# Residue swaps in an 85-residue helical minibinder against an ArpU family regulator

The target is an ArpU family phage packaging/lysis transcriptional regulator from an unclassified Lactobacillus; the sequence used may be one domain of it. Its chosen site poses a mixed chemical problem. Helices present a greasy surface of leucine, isoleucine, valine and alanine, but arginines, lysines, a histidine and an aspartate are set in and around it. A binder must cover the greasy part with side chains of suitable shape while placing charges where they meet their opposites. Structures and binding changes alike were computed with a prediction model, not measured in the lab.

Target sequence: MQFFRELDEKKTADKTENFLDYKLPQFIEQTGYLLPDLASSKWSSMPKSPNTINSREDNLLEAIEIDRIMRAIHQTIYHCSSISKIILVSLFIKRNSVEQTMQLLPYEKTRYYKRLKPKALIEFANKYHYYENQNGVDDDNFIELRIFKKQHSEEF

Starting design: SDEEEDERQAAILSALVELHALQRRPLQILRDILSKGSSSASEEKLLREIEARYEESEKLAEEEVELVEERRKRRREREERERSS

This is the structural model for those sequences.
């Protein structure tokens, strides 16, 4: 029974940052294992990774799921505020440093960036689940990025 | 304020170009899988949808690159007028 749920902004931002820092690159890298000849335009004489034999249908299903997740990420960022888009793309897609990211913004104080980065991550987290649903991401692959504060049991 | 707005708009458009480029990787994978041994009507429909999304992504990115270049050109022309006067 929940009367009021407040977002834990620090934990939400931290979880979202970890998702974009680590899971996003993993989705990109996993596409290389589905079709080894696509992973490298020159799949040369390297020893073959002994993948268990996957049917074309299994590879297709996995590729469809990755596309749905990537579309959800794309749509989430696309619908963030303009400043949040710049921050999220610079940090997590282009992999720029904080200093490089600040050079893209018309703000002169690092303090604004420190406030703006957490806001961008929270904005992503608040929108992402909607786009997971809109794109048909499998329930087993849902990631809830929002973390809510515990209800204060001491008040009862 | 005009210079700050132009720089912000260029940064937004550049971010959109990179965002659209990110989307094309999984579409390329899907297109390649479906082209190999594809035979069902549902797979043919999916392939057409993926090709349409890929083409739209490329078109949007091209339009955004043109807008970035147009804003940079306007800024340079403004700066030259200011130096010349």
């Amino acid at each position: 029974m929940q009367f009021f749920r407040e977002l834990d902004e620090k934990k939400t931002a931290d979880k979202t940052e970890n998702f974009l820092d680590y899971k996003l690159p993993q989705f990109i890298e996993q596409t290389g294992y589905l079709l080894p000849d696509l992973a490298s335009s020159k799949w040369s004489s390297m020893p073959k990774s002994p993948n268990t034999i996957n049917s074309r249908e299994d590879n297709l299903l996995e590729a469809i799921e990755i596309d749905r997740i990537m579309r959800a990420i794309h749509q989430t960022i696309y619908h963030c505020s303009s400043i949040s888009k710049i921050i999220l793309v610079s940090l997590f897609i282009k992999r720029n440093s904080v200093e490089q990211t600040m050079q893209l913004l018309p703000y002169e104080k690092t303090r604004y960036y420190k406030r703006l980065k957490p806001k961008a991550l929270i904005e992503f987290a608040n929108k992402y689940h909607y786009y997971e649903n809109q794109n048909g991401v499998d329930d087993d692959n849902f990631i809830e990025l929002r973390i809510f504060k515990k209800q204060h049991s001491e008040e009862f | 304020s005009d210079e700050e707005e132009d720089e912000r708009q260029a940064a937004i458009l550049s971010a959109l170009v990179e965002l659209h480029a990110l989307q094309r990787r999984p579409l390329q994978i899907l297109r390649d899988i479906l082209s190999k041994g594809s035979s069902s009507a549902s797979e043919e429909k999916l392939l057409r949808e993926i090709e349409a999304r890929y083409e739209e992504s490329e078109k949007l990115a091209e339009e955004e690159v043109e807008l970035v270049e147009e804003r940079r050109k306007r800024r340079r022309e403004r700066e030259e007028r200011e130096r010349s006067s």

In the starting design, helix 1 of the binder did most of the work. Its Leu16, Leu19, Leu22, Ile29, Leu30, Ile33 and Leu34 lay along the target's greasy surface, from Tyr78 and His74 to Leu60. A short loop led to helix 2, where Glu43 formed a salt bridge with the target's Arg56, and Arg53 formed one with the target's Asp67. Each mutant below was built on the running best, meaning the best-ranked design up to that point, and replaced it only if it ranked better.

1. The first mutant combined two swaps, Arg8 to Ile near the start of helix 1 and Arg53 to Glu in helix 2. The predicted effect was negative, and the starting design remained the running best. Arg8 had rested against the target's Pro106; Ile8 kept that contact and added Ile83. Arg53 had paired with the target's Asp67 while sitting near the like-charged Arg71. Glu53 paired with Arg71 instead. Losing the attraction to Asp67 may have been the cost, though the two swaps were not separated.

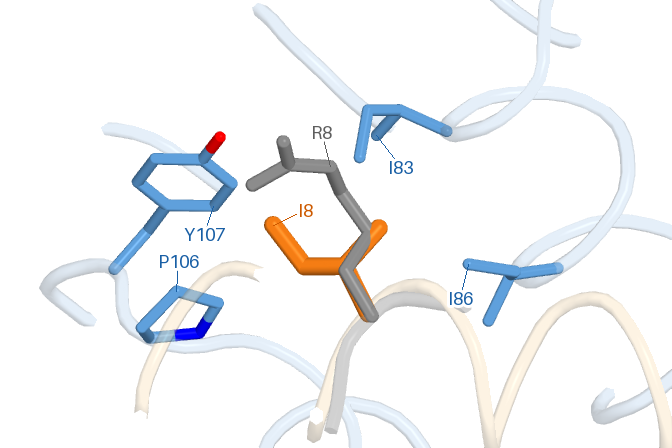
Arg8 to Ile, with the old side chain in gray, the new one in orange and the target's Ile83, Ile86, Pro106 and Tyr107 in blue. The close-ups each come from a single predicted structure, whose polar contacts are dashed; a bond that most other predictions lack is treated as absent in the text.

2. The next mutant carried Ala11 to Pro and Leu19 to Asn, both in helix 1. The predicted effect was strongly negative, so neither swap was kept. Ala11 had touched the target's Ile86, and Leu19 had nestled among His74, Ile77 and Tyr78. The model could not place the mutant reliably, so its new contacts are unknown. Asparagine is polar, and probably suited that largely greasy pocket less well than leucine.

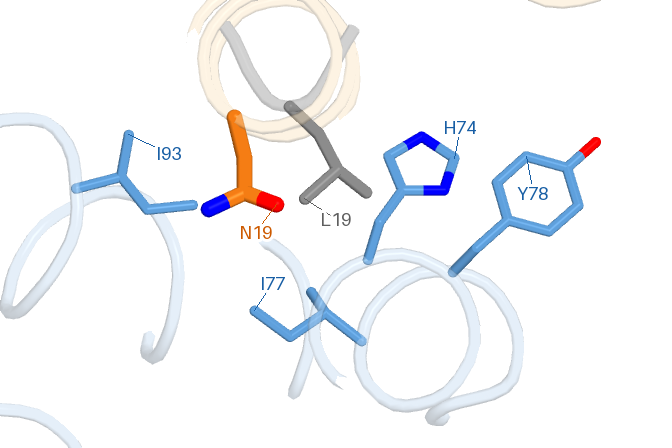
Leu19 to Asn, laid onto the earlier design's pose, with the target's His74, Ile77, Tyr78 and Ile93.

3. Three swaps came together here: Leu19 to Met, Leu34 to Pro and Glu43 to Gln. The mutant fell far behind the running best, a large negative predicted effect, and was dropped. Leu19 had sat against the target's His74, Ile77 and Tyr78, Leu34 against Leu60, and Glu43 had held its salt bridge with Arg56. No trustworthy arrangement was predicted for the mutant. Glutamine has no charge and cannot form that salt bridge, which may have contributed.

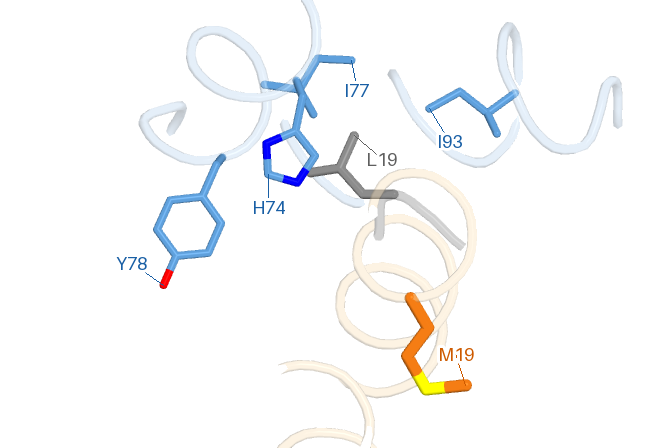
Leu19 to Met, laid onto the earlier design's pose, with the target's His74, Ile77, Tyr78 and Ile93.

4. This mutant joined Ala11 to Val, Leu16 to Asp and Leu30 to Trp, all in helix 1. Its predicted effect was heavily negative, and the running best stood. Val11 still touched the target's Ile86. Asp16 kept Tyr78 and gained a salt bridge with Lys85. Trp30 kept Leu30's neighbors, Ala63, Ile64 and Asp67, and added Leu60, Leu35 and a hydrogen bond to Asp67. Yet the binder shifted, and Leu22 lost Ile93 while Pro26 lost Asp67. The local gains perhaps did not repay the disturbed greasy fit.

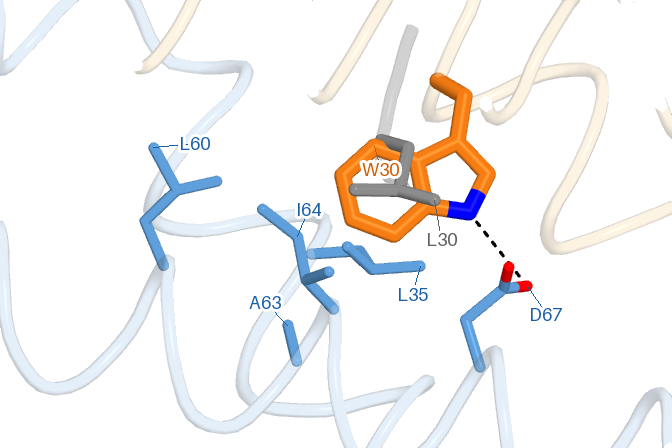
Leu30 to Trp, with the target's Leu35, Leu60, Ala63, Ile64 and Asp67.

5. Leu19 to Ile was paired with Gln23 to Val, one helical turn further along. The predicted effect was negative by a wide margin, and both swaps were discarded. Leu19 had filled the space by the target's His74, Ile77 and Tyr78, while Gln23 had lain against His74 and hydrogen-bonded to it. The mutant's placement was too uncertain to read. Isoleucine is as greasy as leucine but branches differently, so side-chain shape may matter at position 19.

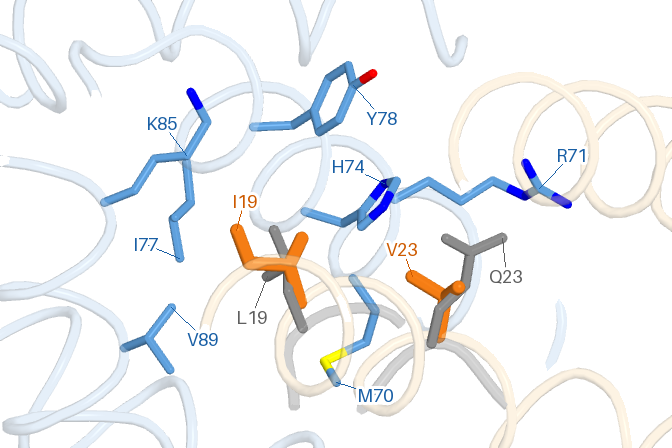
Leu19 to Ile and Gln23 to Val, with the target's Met70, Arg71, His74, Ile77, Tyr78, Lys85 and Val89.

6. Leu19 to Phe and Ile29 to Val made up the next mutant. Again the predicted effect was strongly negative, leaving the running best unchanged. Leu19 had contacted the target's His74, Ile77 and Tyr78; Ile29 had covered Thr31, Leu35 and Leu38. The model offered no dependable pose to show what replaced those contacts. Valine is smaller than isoleucine and may have covered less of the surface, but the effect of Phe19 cannot be separated from it.

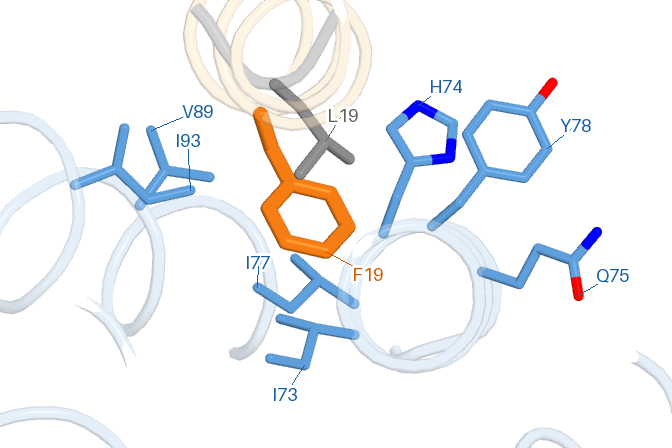
Leu19 to Phe, laid onto the earlier design's pose, with the target's Ile73, His74, Gln75, Ile77, Tyr78, Val89 and Ile93.

7. The swaps here were Glu4 to Trp, at the start of helix 1, and Leu30 to Tyr, near its far end. The outcome was a large negative predicted effect, and the mutant was set aside. Glu4 had touched the target's Pro106, and Leu30 had sat among Ala63, Ile64 and Asp67. How the new side chains would sit was not predicted with confidence. Tyrosine is larger and more polar than leucine, which may have suited position 30 poorly.

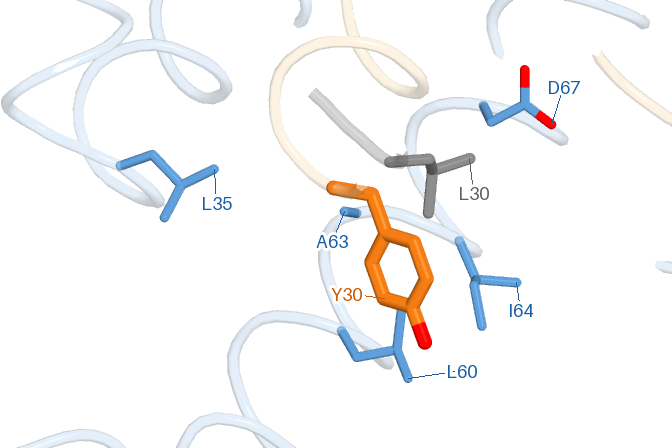
Leu30 to Tyr, laid onto the earlier design's pose, with the target's Leu35, Leu60, Ala63, Ile64 and Asp67.

8. Ile12 to Arg, Gln23 to His and Leu46 to Tyr were combined. The predicted effect was sharply negative, and none of the three went forward. Ile12 had contacted the target's Ser82 and Ile86, Gln23 had hydrogen-bonded to His74, and Leu46, in helix 2, had covered Ile64. No firm binding pose emerged. Arginine brings a positive charge to a spot where isoleucine had met greasy Ile86, a plausible part of the loss.

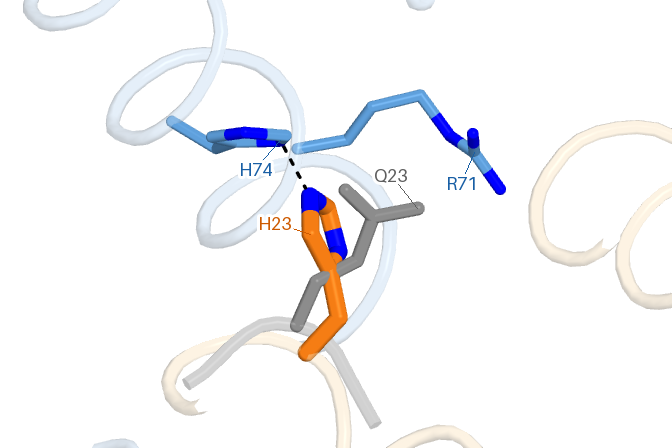
Gln23 to His, with the target's Arg71 and His74.

9. One swap in each helix defined this mutant: Leu16 to Ile and Arg53 to Val. It ranked far below the running best, a strongly negative predicted effect. Leu16 had lain on the target's Tyr78 and Lys85, and Arg53 had been bridged to Asp67 beside Arg71. The predicted pose was too unsure to show the new contacts. Valine carries no charge, so the attraction to Asp67 could not survive, and this may have weighed against the mutant.

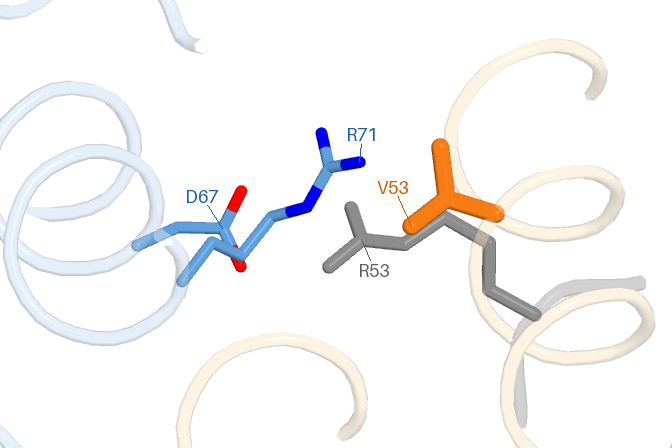
Arg53 to Val, with the target's Asp67 and Arg71.

10. Glu18 to Pro, in the middle of helix 1, was tested with Leu46 to Glu in helix 2. The predicted effect was negative, and large. Glu18 had rested against the target's Lys94, while Leu46 had covered Ile64. The model did not settle on a position for the mutant. Proline usually disturbs the middle of a helix, so the swap at position 18 may have upset the surface around it; the part played by Glu46 remains open.

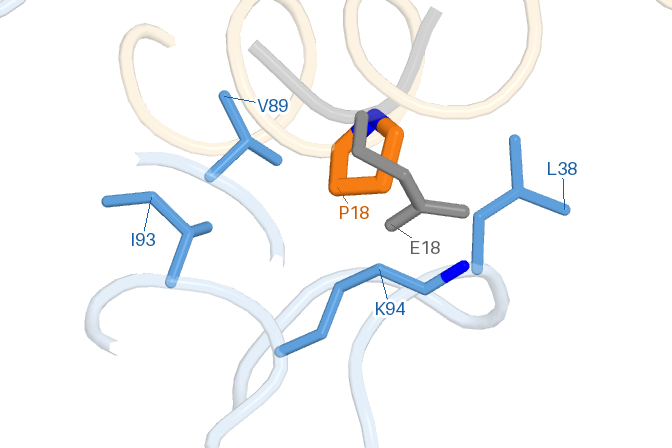
Glu18 to Pro, with the target's Leu38, Val89, Ile93 and Lys94.

11. The swaps were Leu19 to Val and Ile33 to Phe. For this pair, too, the predicted effect was strongly negative, and the running best held its place. Leu19 had met the target's His74, Ile77 and Tyr78. Ile33 had touched Asn59 and Leu60, while its backbone hydrogen-bonded to Arg56. The mutant's pose could not be trusted. Phenylalanine is bulkier than isoleucine and may have fitted poorly, although the shorter Val19 could equally have been at fault.

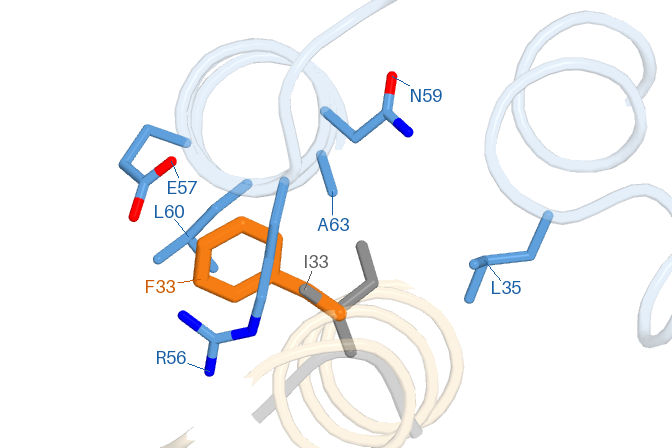
Ile33 to Phe, laid onto the earlier design's pose, with the target's Leu35, Arg56, Glu57, Asn59, Leu60 and Ala63.

12. Ala11 to Met, Pro26 to Phe and Leu30 to Met all fell in helix 1. The predicted effect was negative by a large margin, and the swaps were rejected together. Ala11 had made a small contact with the target's Ile86, Pro26 had lain on Asp67 and Met70, and Leu30 on Ala63, Ile64 and Asp67. The model returned no reliable pose. Methionine is much larger than alanine and may have crowded Ile86, but the blame cannot be divided.

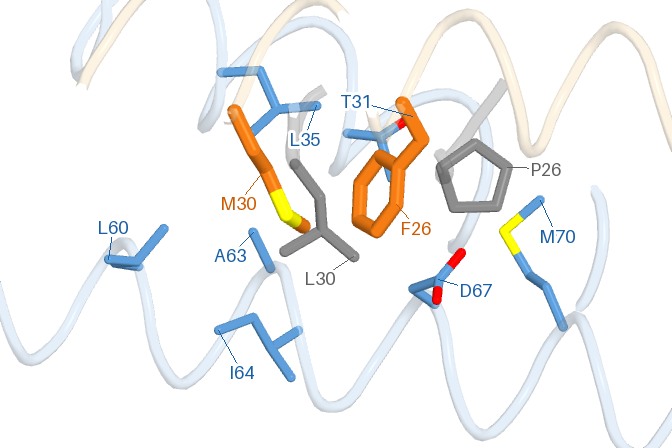
Leu30 to Met and Pro26 to Phe, with the target's Thr31, Leu35, Leu60, Ala63, Ile64, Asp67 and Met70.

13. Glu7 to Gln, early in helix 1, was joined by Ser38 to Pro in the loop. The predicted effect was positive, and the mutant became the running best with both swaps carried forward. Glu7 had made no lasting contact; the side chain of Gln7 hydrogen-bonded to the backbone of the target's Gln103. Residue 38 stayed at the margin of Arg56 before and after. Elsewhere, Arg8 lost Pro106, and His20 and Gln23 lost their hydrogen bonds to His74. The new bond at Gln7 may have helped, but the contacts do not settle the matter.

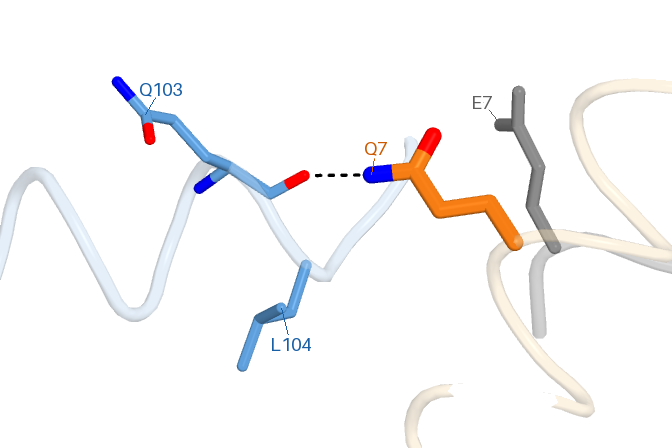
Glu7 to Gln, with the target's Gln103 and Leu104.

14. Built on that new running best, this mutant changed three leucines of helix 1: Leu16 to Met, Leu19 to Phe and Leu22 to Met. The predicted effect was strongly negative, and all three leucines were retained. Met16 reached the target's His74, Ile77, Tyr78 and Val89 but left Lys85. Phe19 kept His74, gave up Ile77 and Tyr78, and turned to Leu24, Met70 and Ile93. Met22 kept only Ile28. The binder shifted, Arg8 and Gln9 gained hydrogen bonds, and Gln7 lost its own. The altered side-chain shapes probably broke up a well-matched greasy surface.

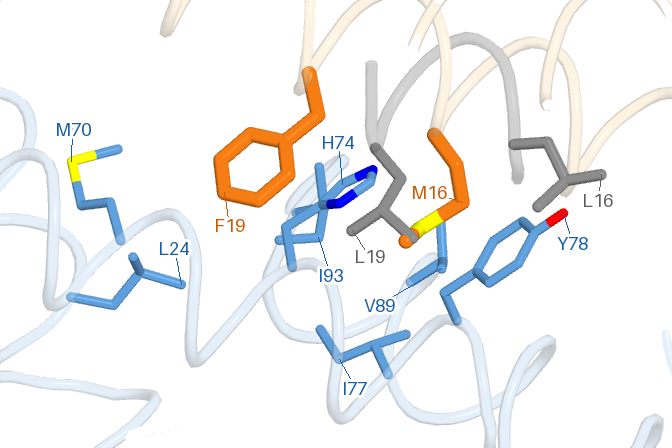
Leu19 to Phe and Leu16 to Met, with the target's Leu24, Met70, His74, Ile77, Tyr78, Val89 and Ile93.

15. Three swaps were combined: Ser14 to Glu and Gln23 to Glu in helix 1, and Lys36 to Gln in the loop. The predicted effect was positive, and this mutant became the running best, carrying all three. The contacts barely changed. Ser14 had only brushed the target's Lys94, and Glu14 made no lasting contact. Glu23 still lay against His74, and residue 36 still hydrogen-bonded to Arg56 through its backbone. Each swap made the binder more negative, which may suit a site rich in lysine and arginine, but the contacts themselves do not explain the gain.

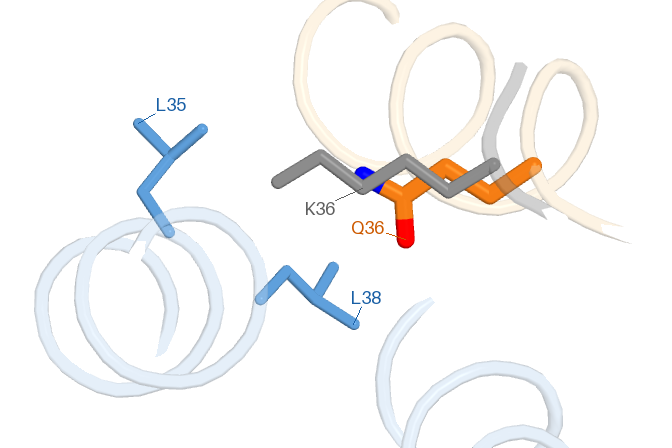
Lys36 to Gln, with the target's Leu35 and Leu38.

16. Leu19 to Gln and Asp32 to Asn were then placed on the newest running best. The predicted effect was strongly negative, and neither swap was adopted. The side chain of Gln19 hydrogen-bonded to the backbone of the target's His74 and still touched His74 and Ile77, but it lost Tyr78. Asp32 had rested on Leu35, whereas Asn32 made no lasting contact. A polar side chain at position 19 probably gave up more greasy contact than its hydrogen bond returned.

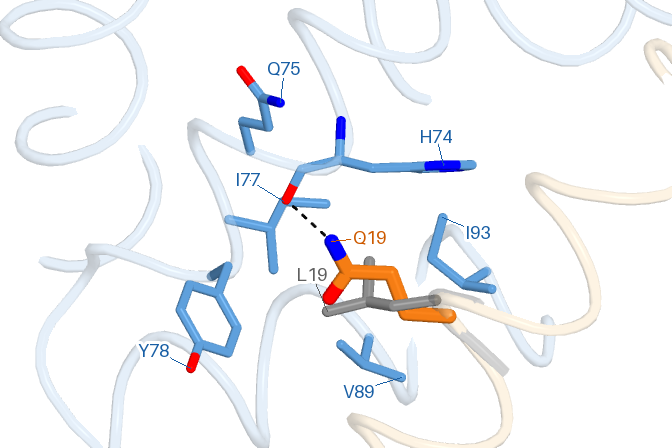
Leu19 to Gln, with the target's His74, Gln75, Ile77, Tyr78, Val89 and Ile93.

The overall best design was therefore mutant 15, which carried Glu7 to Gln, Ser14 to Glu, Gln23 to Glu, Lys36 to Gln and Ser38 to Pro. Its predicted gain over the starting design was large, and the model placed it with confidence.

Final design: SDEEEDQRQAAILEALVELHALERRPLQILRDILSQGPSSASEEKLLREIEARYEESEKLAEEEVELVEERRKRRREREERERSS

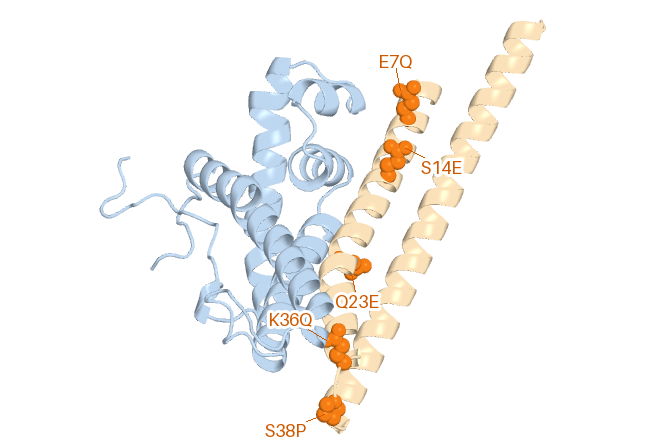
The whole final complex, with the target in pale blue, the binder in pale orange and the side chains that differ from the start shown as orange spheres.

What this target wants from a binder, as far as the predictions show, is a helix with a well-shaped greasy face and a few well-placed charges. They favor leucine at position 19, against the target's His74, Ile77 and Tyr78: polar, branched, flexible and aromatic replacements all ranked far worse, though always alongside other swaps. They also favor keeping Leu16, Leu22 and Leu30, with Ile29 and Ile33 completing the greasy face and small Ala11 beside Ile86. In helix 2, they favor Leu46 over Ile64, Glu43 opposite Arg56 and Arg53 opposite Asp67.

The predictions were more tolerant at the edges. Gln7, Glu14, Glu23, Gln36 and Pro38 came in with gains, but in groups, so no single one can be credited. The hydrogen bond first seen at Gln7 is not among the final design's contacts, so it is a weak basis for a rule. At position 23, glutamate was accepted, whereas the mutants with valine or histidine ranked far worse.

The predictions advise against new prolines within helix 1, although the original Pro26 sits there well, and against polar or charged side chains in the greasy core. They also caution against judging a swap by its own new contacts: Trp30 and Asp16 gained some, yet their shared mutant ranked far worse. Testing these swaps singly would show which ones matter.